The target was the head-tail adaptor protein from Marivivens.

Target sequence: MKAPVLNTPLTLQTRTRTPDDAGGYAEGWSDVATVWAAVDARASASGTSLRIMARNDVRPALHDRILSGGRTYTINAVADAQRGFLLCFAKEDT

Starting antibody Fv, numbered sequentially along each chain: VH: QVQLQQPGAELVKPGASVKLSCKASGYNFEQFNVHWVKQRPGHGLEWIGEIDTVTGKPNYNEKIQKKATLTADKSSSTAFMQLSSLTSEDSAVYYCARLTVYPSRAVWGAGTTVTVSS VL: DILLTQSPAILSVSPGERVSFSCRASQSVQRLLHWYQQRTNGSPRLLIKYISTSVSGIPSRFSGSGSGTDFTLSINSVESEDIANYYCQQGFHDARTFGSGTKLEIK

This is the structural model for those sequences.
């Protein structure tokens, strides 16, 4: 098996909730890590889906967000891949 | 204020075991592996292994004799390394670390100095 | 089975001089090569990540370059606080590996 080529920098983000002055919350995103990955993009009628392979020392959570190329993608699956790597799937936000 | 807290020192007799702790605070413990690194006096850094804090699955450095058993307790945000069958060559500083480069920095504990002596 | 070889083992320079630290990998580590500083009695501190990316809070005199198997850490004007050991570390292969280290001394 040929080692993946980790040539694409991605920003992994997680949802935040910050108290507002009215007793509720403002929602936003904070950076978790810069992740160098092998990315395979596939277009469909509903937008672009990403298949992401990266080292397994950061584990994305479901519904975390990927920022890449000015676009955002929501993570909908995370799986172990070959030894020491994670496979992550994300779909472009509408 | 991301931190990994380790006890400062452990004195252990030859042949015994010791369990070192590494308590995380200020970040999501379950999102990052915890790594362990050995440094003998006057020597460089030697990677021992890592623990997946979600699955509990360890990954060990296969090039060195196994002395360590890695575990994690999600409820206390604490990683552990048990060292067994200790000899004087196991006297070293043992660091825990989050080696994943978070946007600005990696995080290291202050290290636990293990001294094996009769 | 990856080896990170740092050379030289000891660098001895005067304050204000430019210094470069070499790290060579026995196999490609792609971009997952990081540099650490360790002062006497201290924990390692990340200086440069992903070959050349600056780390917040690290003086701008530190920079990194290289690709694949051949990497360099540079200090463009050495200060006395830079006395330390310097290590490269790779995060691509399954077993993480630290380099052999280079000690920086100031005359």
């Amino acid at each position: 098996m040929k080692a993946p080529v980790l040539n694409t920098p991605l920003t992994l983000q997680t949802r935040t909730r910050t108290p507002d002055d009215a007793g509720g919350y403002a929602e936003g995103w904070s950076d978790v890590a810069t992740v160098w990955a092998a990315v395979d993009a596939r277009a469909s009628a509903s937008g672009t889906s990403l298949r992401i392979m990266a080292r397994n020392d950061v584990r994305p959570a479901l519904h975390d967000r990927i920022l890449s190329g000015g676009r955002t993608y929501t993570i909908n699956a995370v799986a172990d891949a070959q030894r020491g790597f994670l496979l992550c799937f994300a779909k472009e936000d509408t | 204020q991301v931190q990994l807290q380790q006890p400062g020192a452990e004195l252990v007799k030859p042949g015994a075991s010791v369990k070192l702790s590494c308590k995380a605070s200020g970040y999501n413990f379950e999102q990052f592996n915890v790594h362990w690194v050995k440094q003998r006096p006057g020597h460089g850094l030697e990677w021992i292994g890592e623990i997946d804090t979600v699955t509990g699955k360890p990954n060990y450095n296969e090039k060195i004799q196994k002395k360590a058993t890695l575990t994690a307790d999600k409820s206390s945000s604490t990683a552990f390394m048990q060292l067994s069958s200790l000899t004087s060559e196991d006297s070293a500083v043992y660091y825990c670390a989050r080696l994943t480069v978070y946007p600005s920095r990696a995080v290291w504990g202050a290290g636990t100095t293990v001294t094996v002596s009769s | 089975d990856i080896l990170l070889t740092q050379s030289p083992a000891i660098l001895s320079v005067s304050p204000g001089e430019r210094v470069s630290f070499s790290c060579r990998a026995s196999q490609s580590v792609q971009r997952l090569l990081h540099w650490y500083q360790q002062r006497t009695n201290g924990s390692p501190r990340l200086l440069i990540k992903y070959i050349s990316t600056s780390v917040s809070g690290i003086p701008s005199r530190f920079s990194g370059s290289g690709s694949g198997t051949d990497f360099t850490l540079s200090i463009n004007s050495v200060e006395s606080e830079d006395i330390a050991n310097y290590y490269c570390q790779q995060g691509f292969h399954d077993a993480r590996t630290f380099g052999s280290g280079t000690k920086l001394e100031i005359k």

All structures and changes in binding described here were predicted by computation, and none was measured.

## Mutant 1

Heavy-chain N33Y with light-chain G91Q/F92D produced a large predicted loss. In the starting design, heavy-chain N33 grazed target N56, the backbones of light-chain G91 and F92 hydrogen-bonded to target R55, and the F92 ring lay against target A3, L6 and F85. The mutant could not be placed reliably, but a carboxylate probably suited that nonpolar patch poorly. The starting design remained the template, the best design so far and the parent of the next mutant.

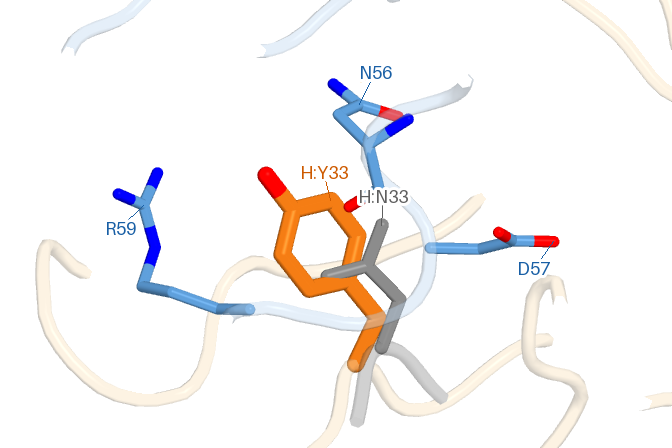
Heavy-chain N33Y near target N56, D57 and R59, with the mutant overlaid on the earlier pose (old side chain gray, new orange, target residues blue). In every panel, a dashed line is a polar contact in that particular model; some don't hold up in repeat predictions, and the text doesn't count them.

## Mutant 2

Predicted affinity rose sharply with heavy-chain Q31R and light-chain L32F. In CDR-H1, Q31 had only brushed target R59 and P60. The arginine formed a salt bridge with target D64, hydrogen-bonded to T14 and the R59 backbone, and packed against V32. In CDR-L1, the phenylalanine retained target L6 and exchanged R55 for W36, a natural aromatic partner. Either substitution may have contributed, and both entered the template.

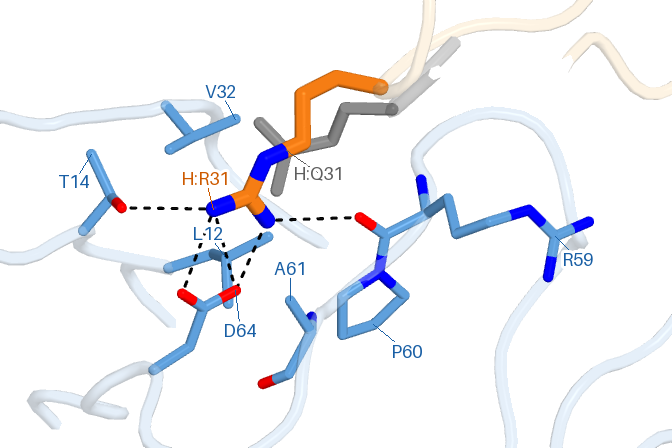
Heavy-chain Q31R with target T14, V32, R59 and D64.

## Mutant 3

Heavy-chain N33T with light-chain F92L came out ahead in the prediction. Threonine kept the hydrogen bond that asparagine had by then made to the target N56 backbone, and added packing and a main-chain hydrogen bond with D57. Nearby, heavy-chain H35 and E50 gained hydrogen bonds to target D57 and N56, respectively, suggesting a better-seated loop. The smaller leucine gave up target F85 but retained A3, L6 and R55. Both substitutions were carried forward.

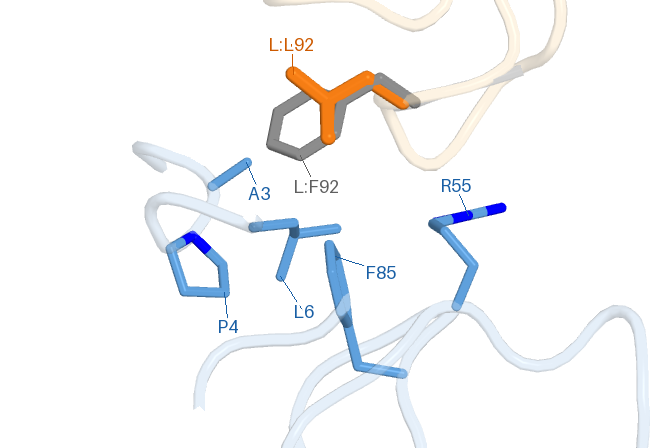
Light-chain F92L beside target A3, L6, R55 and F85.

## Mutant 4

Heavy-chain E50I with light-chain D94R was predicted to impair binding severely. Isoleucine could not reproduce the glutamate's hydrogen bond to target N56. In CDR-L3, arginine replaced an aspartate lying against target R83, bringing like charges together, and heavy-chain N59 and Y60 lost their hydrogen bonds to that residue. Repulsion and lost polar contacts were both plausible causes, and the template was retained.

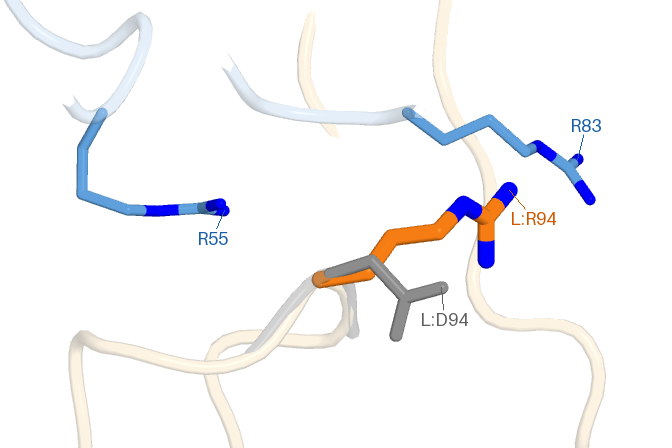
Light-chain D94R near target R55 and R83.

## Mutant 5

Heavy-chain T33S/Y102D was far inferior by the score and was discarded. Serine, lacking threonine's methyl group, preserved only the main-chain bond to target D57, while the bonds from heavy-chain H35 and E50 disappeared. In CDR-H3, Y102 had rested on target A33 and T34, whereas aspartate found no stable partner. New contacts from heavy-chain V101 evidently did not compensate.

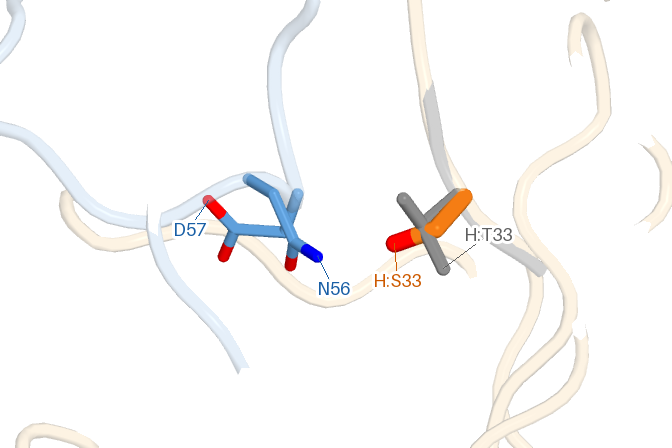
Heavy-chain T33S beside target N56 and D57.

## Mutant 6

Heavy-chain T100V/P103S with light-chain R96L yielded a predicted gain. P103 had scarcely reached target V32; serine, which has the backbone NH that proline lacks, bonded to the main chain of target T34. Heavy-chain position 100 went from marginal contact to none that persisted. Light-chain R96 had paired with target D57 but also lay near the like-charged R55, and leucine removed both interactions. Better strand pairing and reduced repulsion may have outweighed the lost salt bridge. This mutant became the template.

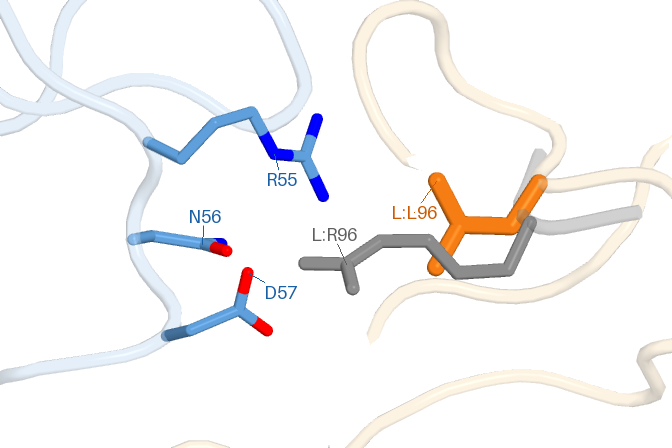
Light-chain R96L near target R55, N56 and D57.

## Mutant 7

Heavy-chain L99F with light-chain H93S left predicted binding essentially unchanged. Neither residue at heavy-chain position 99 engaged the target steadily. Light-chain S93 made a backbone hydrogen bond to target R55, which histidine had only skimmed, but neighbouring L92 lost its own. Likewise, the R55 salt bridge passed from light-chain D94 to heavy-chain E50. These exchanges apparently cancelled, and the template stood.

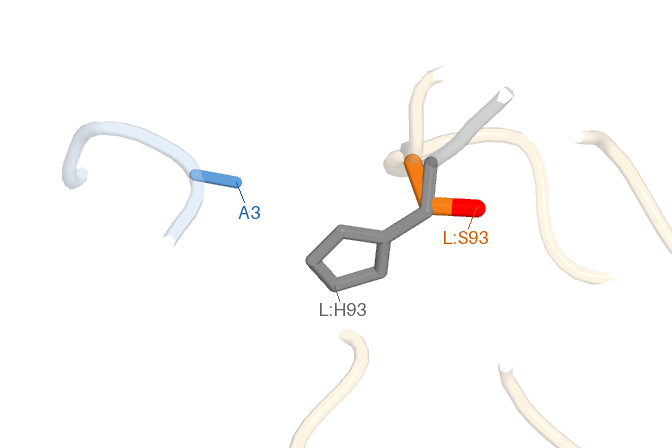
Light-chain H93S near target A3.

## Mutant 8

Predicted affinity fell steeply with heavy-chain F32R/T33F. Arginine largely surrendered the phenylalanine's hydrophobic contact with target V58. The new ring at position 33 lay against target N56 and D57 without threonine's hydrogen bonds, and those from heavy-chain H35 and E50 were also lost. Bulk seemed a poor replacement for this polar network, and neither substitution was kept.

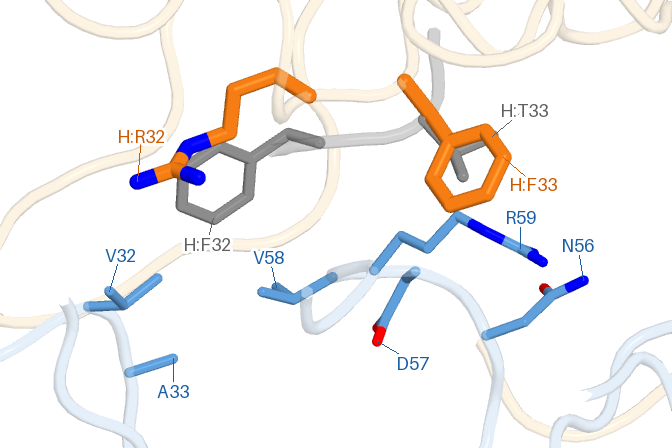
Heavy-chain F32R/T33F with target N56, D57 and V58.

## Mutant 9

Heavy-chain S103G with light-chain F32Y/L96I came out far behind in the prediction. Glycine lost the serine's hydrogen bonds to target T34, perhaps because the loop became more flexible. Tyrosine preserved packing on target L6 and W36, adding contact with R55 and a bond to the W36 backbone, while isoleucine, like leucine, hardly reached R55. The contacts pointed toward S103G without isolating it, and the template was unchanged.

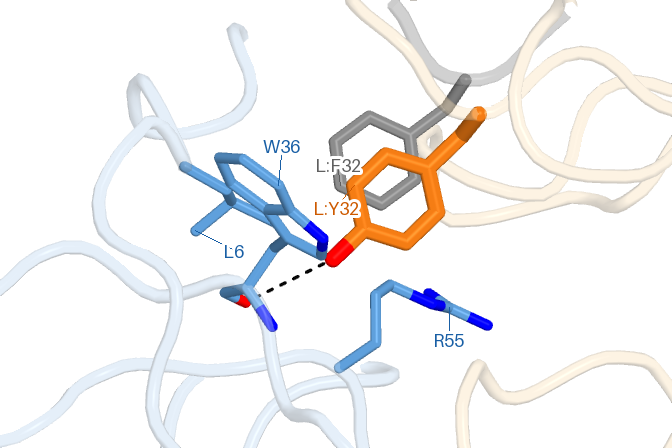
Light-chain F32Y with target L6, W36 and R55.

## Mutant 10

A predicted loss followed heavy-chain R31F/K57R with light-chain R31W. Heavy-chain F31 packed against target L12, T14 and V32 and kept the main-chain bond to R59, but forfeited the D64 salt bridge and the side-chain hydrogen bonds. Heavy-chain R57 paired with target D80 as lysine had. Light-chain position 31 shifted from target W36 to L6 and N7. The added packing apparently fell short of replacing the polar contacts, and the mutant was set aside.

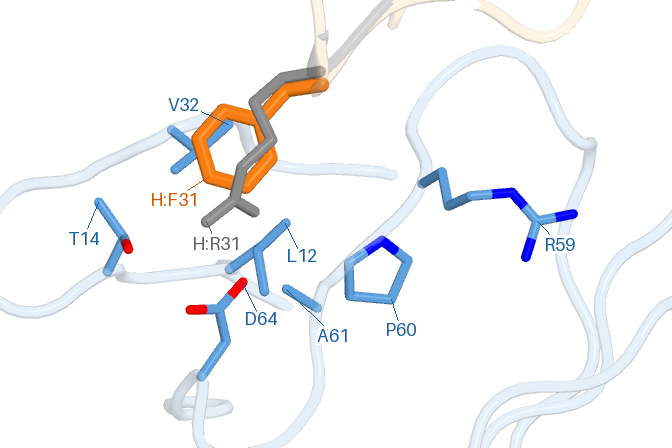
Heavy-chain R31F with target L12, T14, V32 and D64.

## Mutant 11

Heavy-chain T33G/Y102R with light-chain L92F was predicted to weaken binding greatly and was not adopted. Glycine retained little contact with the target N56–D57 loop. Heavy-chain Y102 had covered target P9, T34, V35 and W36 and paired with the T34 backbone, whereas arginine only grazed A33 and T34. Light-chain F92 reproduced the leucine's contacts, making the heavy-chain substitutions the likelier causes.

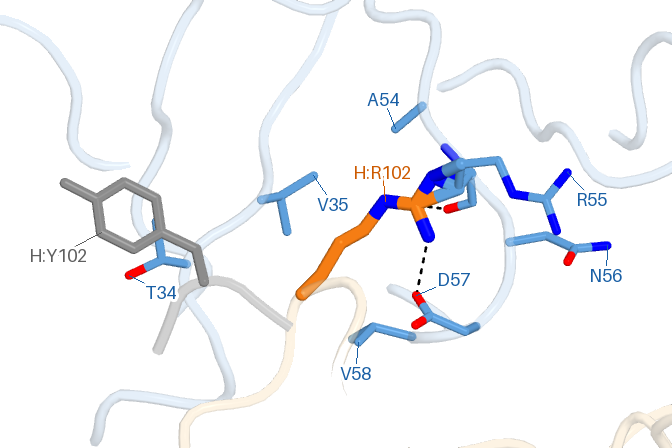
Heavy-chain Y102R near target T34, V35 and R55, with the earlier binder overlaid on the new pose.

## Mutant 12

Heavy-chain R31L/N59Q with light-chain F32W incurred a large predicted loss, leaving the template in place. Leucine packed on target V32 and V58 but could not bond to T14 or D64. The longer glutamine moved its hydrogen bond from target R83 to the G84 backbone. Tryptophan met target L6 and W36 as phenylalanine had, although heavy-chain Y102 lost target P9 and its T34 backbone bond, possibly reflecting displacement by the larger ring.

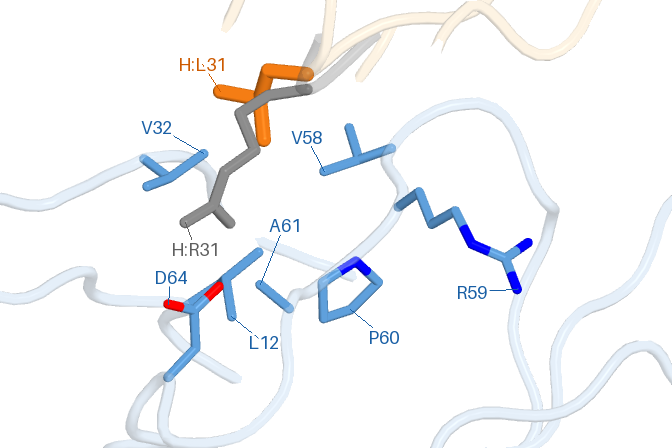
Heavy-chain R31L with target V32, V58, R59 and D64.

## Mutant 13

By the score, heavy-chain R31I with light-chain R31Y/D94Y was greatly inferior. Isoleucine retained only target V32 and the main-chain bond to R59. Light-chain Y31 packed on target W36 as arginine had, while Y94 lay against R55, R83 and G84 without the aspartate's salt bridge to R55. Removing charge pairs at separate sites probably accounted for the result, and the mutant was dropped.

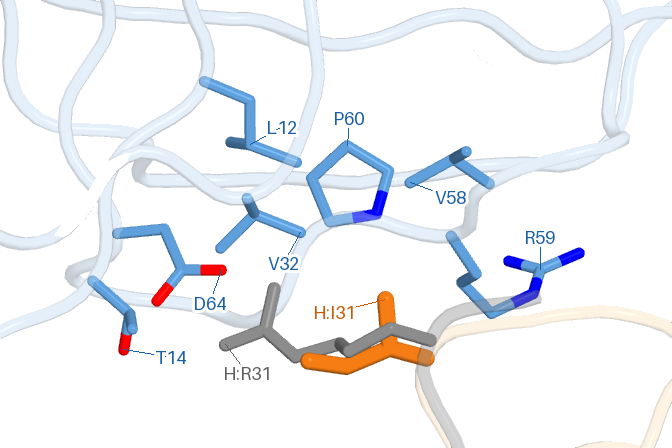
Heavy-chain R31I with target T14, V32, R59 and D64.

## Mutant 14

Predicted affinity held about level with heavy-chain D52S/Y102V and light-chain Y50A. Serine gave up a salt bridge to target R59, and alanine relinquished packing on W36. Valine lost target P9 but preserved the T34 backbone bond and packing on T34, V35 and W36, suggesting that an aliphatic side chain sufficed. The contacts did not clearly explain why the losses were tolerated. The template was kept.

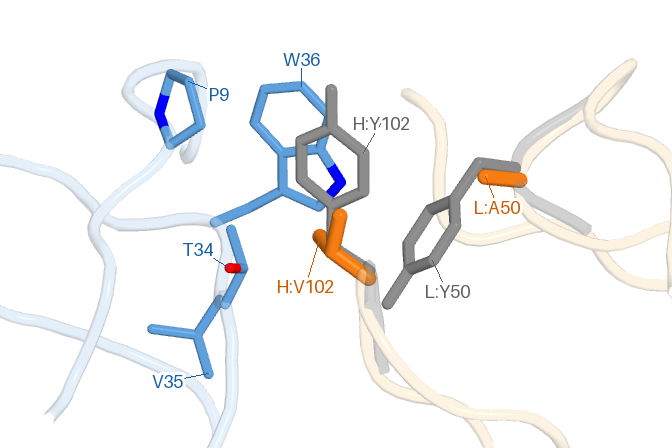
Heavy-chain Y102V and light-chain Y50A with target P9, T34, V35 and W36.

## Mutant 15

Heavy-chain E50Q/Y102L came out roughly even in the prediction and did not replace the template. Glutamine maintained the hydrogen bond to target N56 without placing a negative charge near D57, although heavy-chain T33 lost its bond to the N56 backbone. Leucine, like valine, held target T34, V35 and W36 but not P9, again consistent with a need for nonpolar packing.

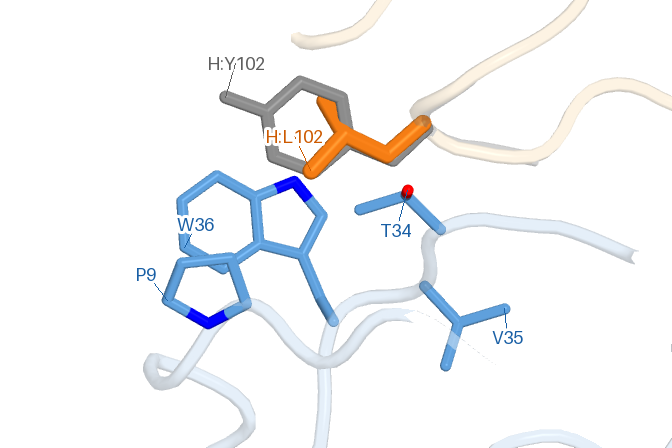
Heavy-chain Y102L with target P9, T34, V35 and W36.

## The resulting design and the target's preferences

The best design was mutant 6, which accumulated heavy-chain Q31R/N33T/T100V/P103S and light-chain L32F/F92L/R96L. Its interface was modelled with confidence, and its predicted binding far exceeded that of the starting design.

Final sequence: VH: QVQLQQPGAELVKPGASVKLSCKASGYNFERFTVHWVKQRPGHGLEWIGEIDTVTGKPNYNEKIQKKATLTADKSSSTAFMQLSSLTSEDSAVYYCARLVVYSSRAVWGAGTTVTVSS VL: DILLTQSPAILSVSPGERVSFSCRASQSVQRFLHWYQQRTNGSPRLLIKYISTSVSGIPSRFSGSGSGTDFTLSINSVESEDIANYYCQQGLHDALTFGSGTKLEIK

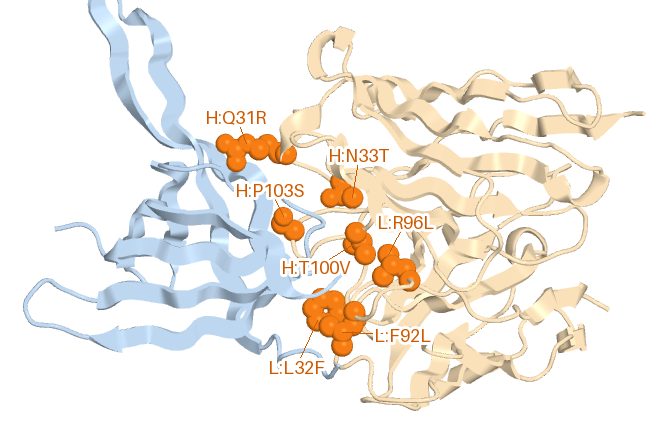
The final complex, with the target pale blue, the binder pale orange and side chains differing from the start as orange spheres.

Because substitutions were always combined, preferences at individual positions remained inferences. In the heavy chain, the predictions favored arginine at 31 for target T14 and D64, phenylalanine at 32 for V58, and threonine at 33 with a hydrogen-bonding residue at 50 for the N56–D57 loop. Along the target's T34–W36 stretch, they favored tyrosine, valine or leucine at heavy-chain 102 and serine at 103.

In the light chain, the predictions favored phenylalanine at 32 against target L6 and W36, a hydrophobic residue at 92 against A3 and L6, aspartate at 94 near R55 and R83, and leucine over arginine at 96. Predicted losses accompanied hydrophobic residues at heavy-chain 31, aromatic or smaller replacements for heavy-chain T33, charge at heavy-chain 102, glycine at heavy-chain 103, and removal of the acid at light-chain 94.